Mutating a minibinder against a class IV adenylate cyclase

The binder covered a patch of β-strands and neighbouring loops on a class IV adenylate cyclase from Methanomicrobiaceae. This surface combined a glycine-rich stretch with exposed leucine and valine side chains, threonines and glutamates.

Target sequence: MSSVIEVETKIAVPNIPEIAERLRSLGASYLGGSFQRDTYLNAPHCDYAETDEALRVRETNAGVEITYKGPKQQKSGAKARTEITVSVASAEDAIRLLTATGFNASAIVKKEREEYTYGGTTIALDHVEGLGTYVEIEVLTEKDVSAANTTIESVKKELNISGDHIPESYLELLLMKE

Starting binder, 76 residues: GETEPERRARERREAQQQLRQLNQAQAEFEVENEAFVARTPPGSPAAIDGSGLSYDQRRKFQRERQTLNLVIEANA

The binder's second helix made the contacts. Its Y55 lay across target residues L31 to S34, its R58 hydrogen-bonded to the backbone of target L31, and its R59 paired with target E115. Farther along, binder residues R63, Q66 and L70 gathered around target L140. All structures and outcomes described here were computed, and none was measured. Each round mutated the current lead, the best design up to that point, and was compared with it.

1. T67→L improved predicted binding and was carried forward. The threonine had made no consistent contact, whereas leucine rested against target V4. The longer, nonpolar side chain probably helped by covering hydrophobic surface that threonine left exposed.

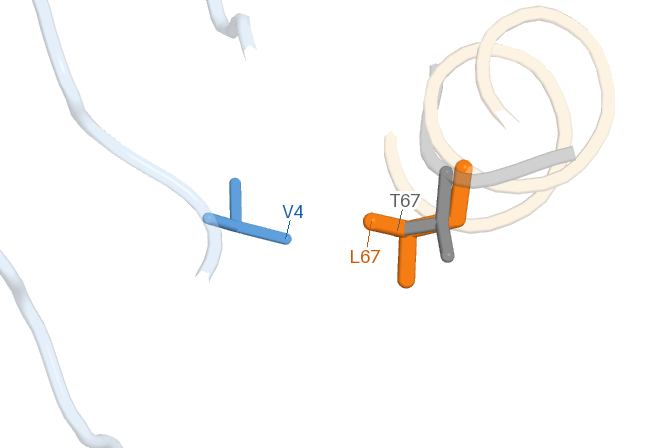
T67→L beside target V4, with the old side chain in gray, the new one in orange and target residues in blue. Each close-up shows one of several predicted models, with close polar atoms joined by dashes; the text goes by what most predictions agree on, which may be fewer bonds.

2. Q66→K sharply reduced predicted binding. Glutamine had lain against target L140, but the lysine variant could not be placed reliably on the target. A positive charge may have been costly beside that nonpolar side chain, and the current lead kept Q66.

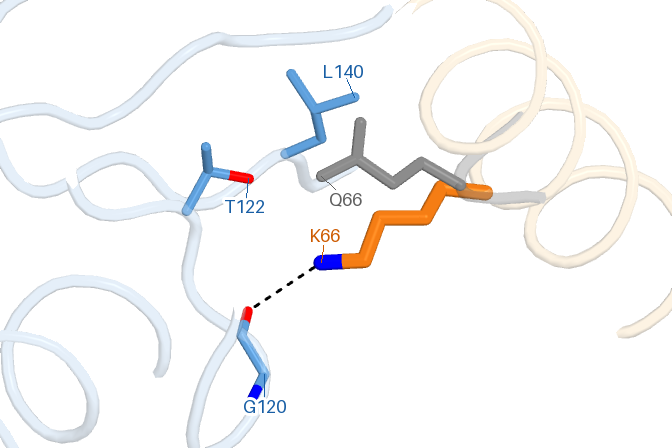
Q66→K with target G120, T122 and L140.

3. With L70→N, predicted binding was greatly reduced, so leucine stayed. It had packed against target T141, and the variant had no dependable bound arrangement. Asparagine, shorter and polar, was probably a poor substitute for that hydrocarbon surface.

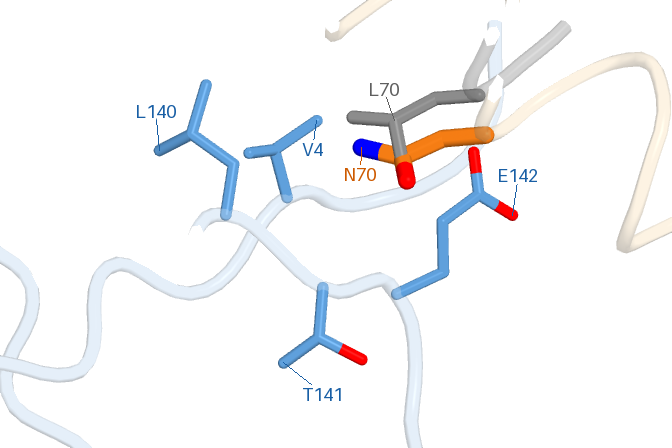
L70→N with target V4, L140, T141 and E142.

4. R59→E/A74→I strongly reduced predicted binding and was dropped. Binder R59 had formed a salt bridge with target E115, while A74 only grazed target E142. The variant's placement was uncertain. Setting one glutamate opposite another was a plausible cause, although neither mutation was tested alone.

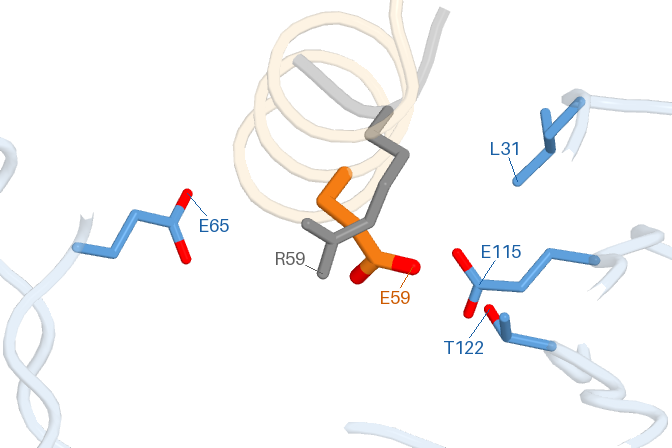
R59→E, with the variant laid onto the earlier design's pose, beside target L31, E65, E115 and T122.

5. Y55→F brought a large reduction in predicted binding and was not kept. Tyrosine had covered target L31, G32, G33 and S34, where the glycines left room for a flat ring, and had hydrogen-bonded to target E115. Phenylalanine lacked only the hydroxyl, yet no convincing complex emerged, suggesting that this hydrogen bond helped anchor the ring.

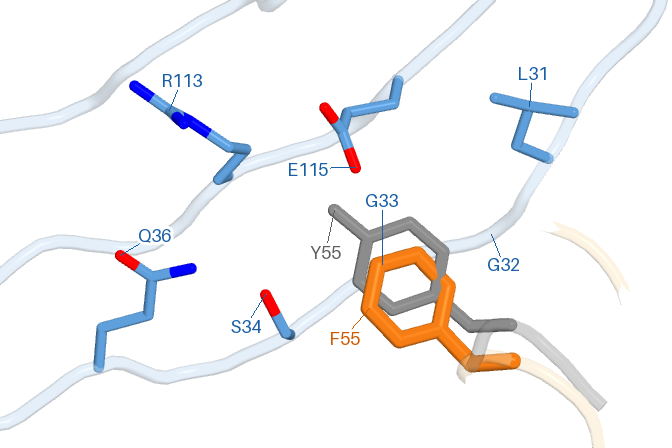
Y55→F with target L31 to S34, Q36, R113 and E115.

6. R63→K/L67→V reduced predicted binding, leaving the current lead in place. Binder R63 had contacted target L140, and L67 had contacted target V4. Both replacements were shorter and may have lost reach, but the variant's position was too uncertain to show this, and their effects could not be separated.

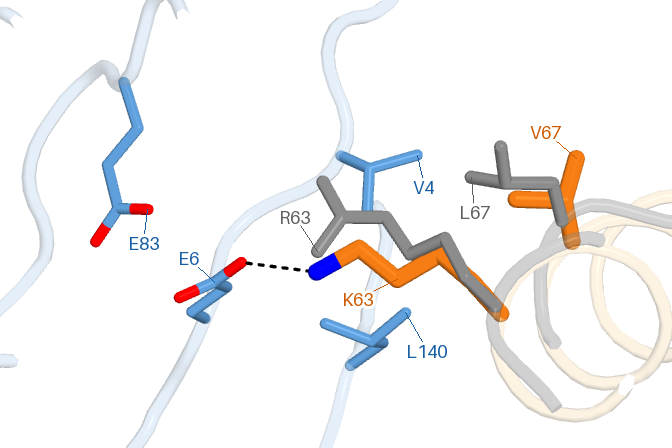
R63→K/L67→V with target V4, E6, E83 and L140.

7. D49→H greatly improved predicted binding, and this variant became the current lead. Aspartate had lacked a steady partner, while histidine hydrogen-bonded to the backbone of target N61 and packed against target A62. Binder S51 also gained a hydrogen bond to target N61, and binder D56 no longer sat close to the like-charged target E65. A better fit to this loop and less repulsion probably both contributed.

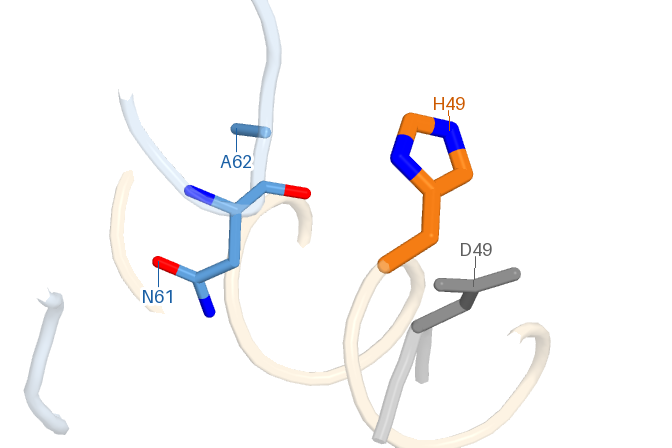
D49→H with target N61 and A62.

8. After G52→N, predicted binding was much reduced, and glycine was retained. Asparagine pressed against target N61 and A62, which glycine had only brushed. However, binder I48 and S51 lost their hydrogen bonds to target N61, and H49 lost its packing against target A62. The added side chain seemed to crowd its neighbours off the loop.

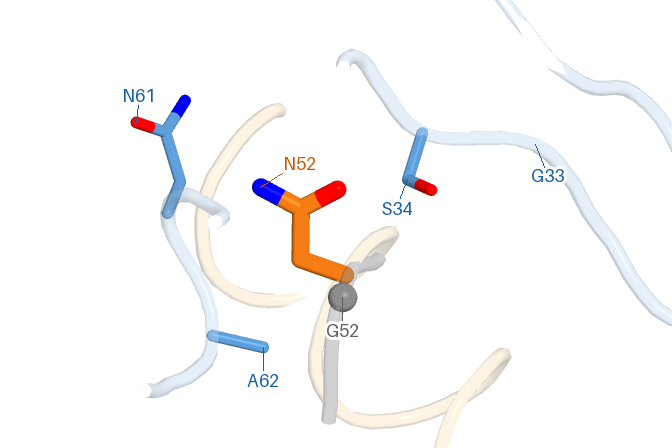
G52→N with target G33, S34, N61 and A62.

9. L53→P/L67→N severely reduced predicted binding and was discarded. Binder L53 had lightly touched target A62, and L67 had packed against target V4; the variant gave no trustworthy complex. Proline can disrupt a helix and asparagine is a poor partner for valine, so either could have been responsible.

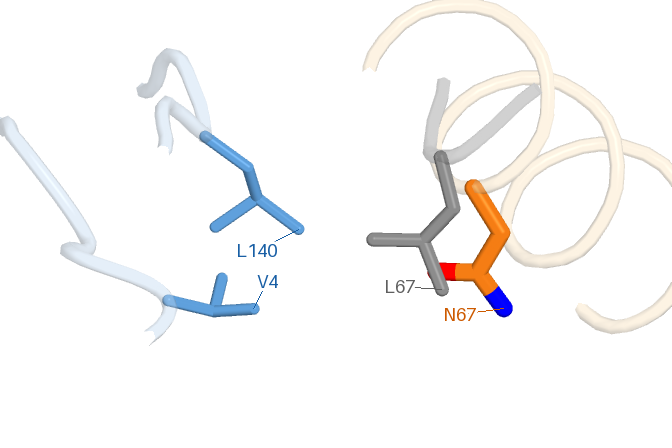
L67→N with target V4 and L140.

10. H49→R/A74→S left predicted binding essentially unchanged, and the current lead stood. Arginine replaced histidine's contacts with a hydrogen bond to the backbone of target A62, against which binder L53 now packed. Serine, like alanine, scarcely reached target E142. The target loop apparently accepted a different hydrogen-bond donor.

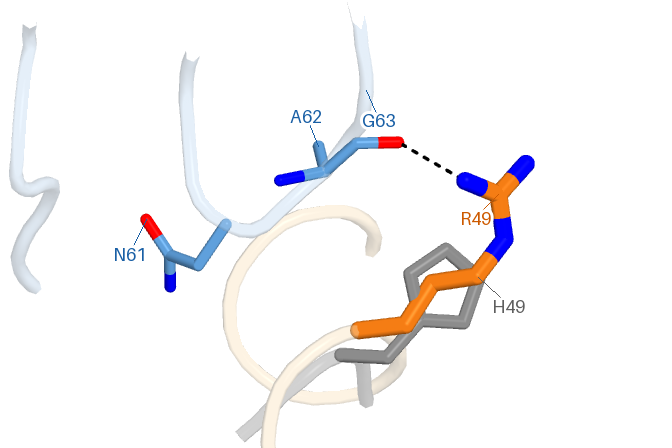
H49→R with target N61, A62 and G63.

11. R63→Y reduced predicted binding and was set aside. In the current lead, R63 both packed against target L140 and formed a salt bridge with target E6. Tyrosine kept only the packing, and the hydrogen bonds from binder I48 to target N61 and from binder Q66 to target T122 also disappeared. A neutral ring seemed unable to replace the charged tip.

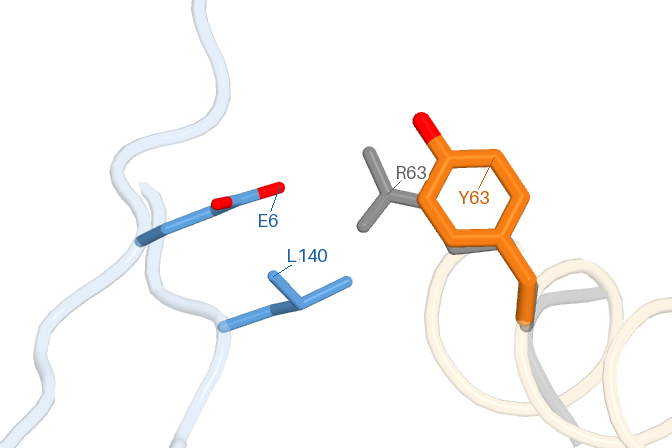
R63→Y with target E6 and L140.

12. R63→V reduced predicted binding by a wide margin, so arginine again remained. No reliable placement was found for this variant. Valine could not form the salt bridge with target E6 and was probably also too short to reach target L140, which would explain why it fared worse than tyrosine.

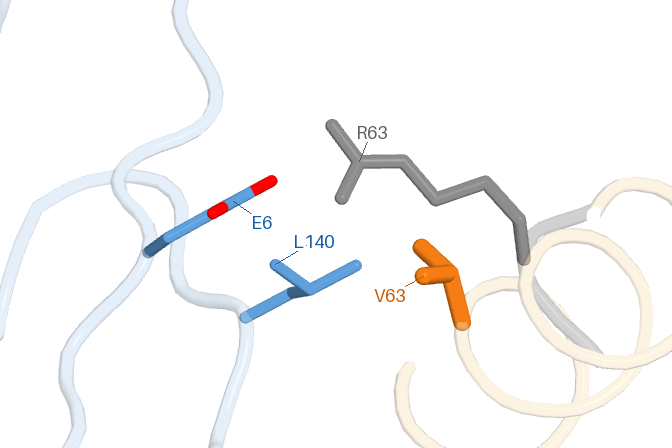
R63→V with target E6 and L140.

13. With Q62→A/A74→R, predicted binding improved, and both mutations entered the current lead. Binder position 62 exchanged contact with target T117 for nonpolar packing against target L31. Where A74 had hardly reached target E142, arginine packed against it, formed a salt bridge with it and hydrogen-bonded to target S2. These gains apparently outweighed lost packing of binder Q66 against target L140 and of binder L70 against target V4, though neither mutation could be credited alone.

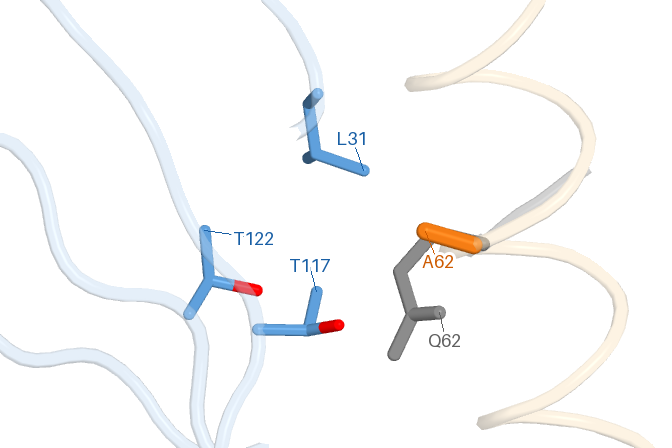
Q62→A with target L31, T117 and T122.

14. L70→I left predicted binding about the same and was not adopted. Leucine had contacted target L140, T141 and E142, and isoleucine kept all but T141. The site seemed to tolerate a different branching pattern in an aliphatic side chain of the same size.

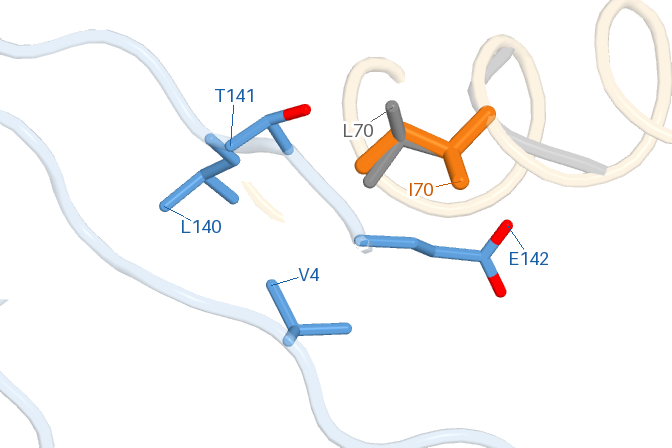
L70→I with target V4, L140, T141 and E142.

15. G52→I reduced predicted binding, and the current lead kept glycine. Isoleucine made fuller contact with target N61 and A62, but binder H49 lost both its hydrogen bond and its packing there. Polar and nonpolar replacements had now each disturbed H49, pointing to bulk as the likely problem.

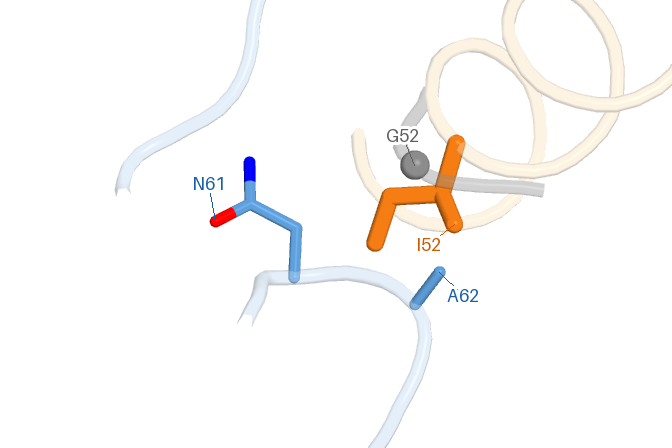
G52→I with target N61 and A62.

16. S51→M/L70→Y gave reduced predicted binding and was not carried forward. Methionine, like serine, only skimmed target N61. Tyrosine kept contact with target T141 and E142 and added a hydrogen bond to the latter's backbone, but lost leucine's packing against target L140. That exchange may have been unfavorable, although an effect of methionine could not be excluded.

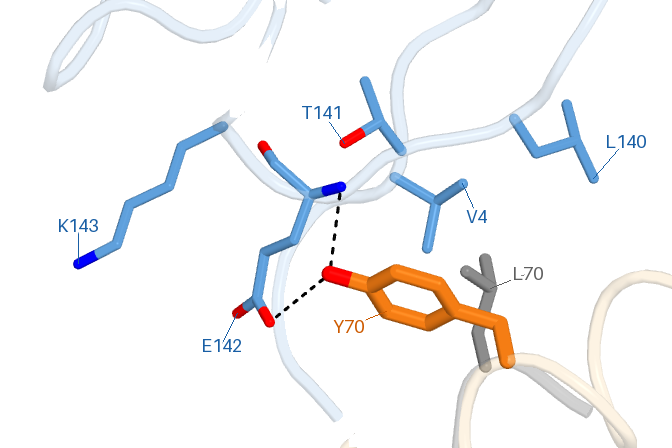
L70→Y with target V4 and L140 to K143.

The best design came from round 13. It carried T67→L/D49→H/Q62→A/A74→R, had a confidently modelled interface and showed greatly improved predicted binding over the start.

Final binder: GETEPERRARERREAQQQLRQLNQAQAEFEVENEAFVARTPPGSPAAIHGSGLSYDQRRKFARERQLLNLVIERNA

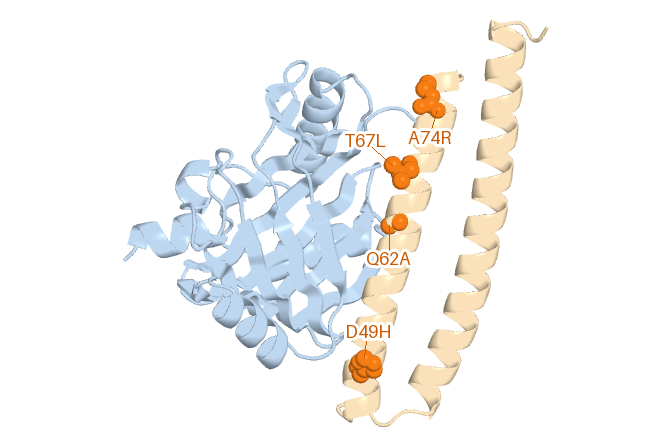
The final complex, with the target in pale blue, the binder in pale orange and side chains that differ from the start as orange spheres.

The predictions favored a helix with tyrosine at binder position 55, laying its ring over the target's glycine-rich strand and its hydroxyl toward target E115. They favored arginine at 63, reaching target E6 and L140, and neutral glutamine over lysine at 66, beside target T122. Around target V4 and L140, the preferred side chains were aliphatic: leucine at binder position 67, and leucine or isoleucine at 70. The target's N61–A62 loop was best met by a hydrogen-bond donor at binder position 49, histidine or possibly arginine, with glycine at 52. The best model also set binder R58 and A62 against target L31, and binder R59 and R74 against target E115 and E142 respectively, though none of these positions was tested alone.

The predictions disfavored adding bulk at binder position 52, removing the hydroxyl at 55, losing the charge at 63 and placing a small polar residue at 70. Paired mutations also cast doubt on proline at 53, glutamate at 59, valine or asparagine at 67 and tyrosine at 70.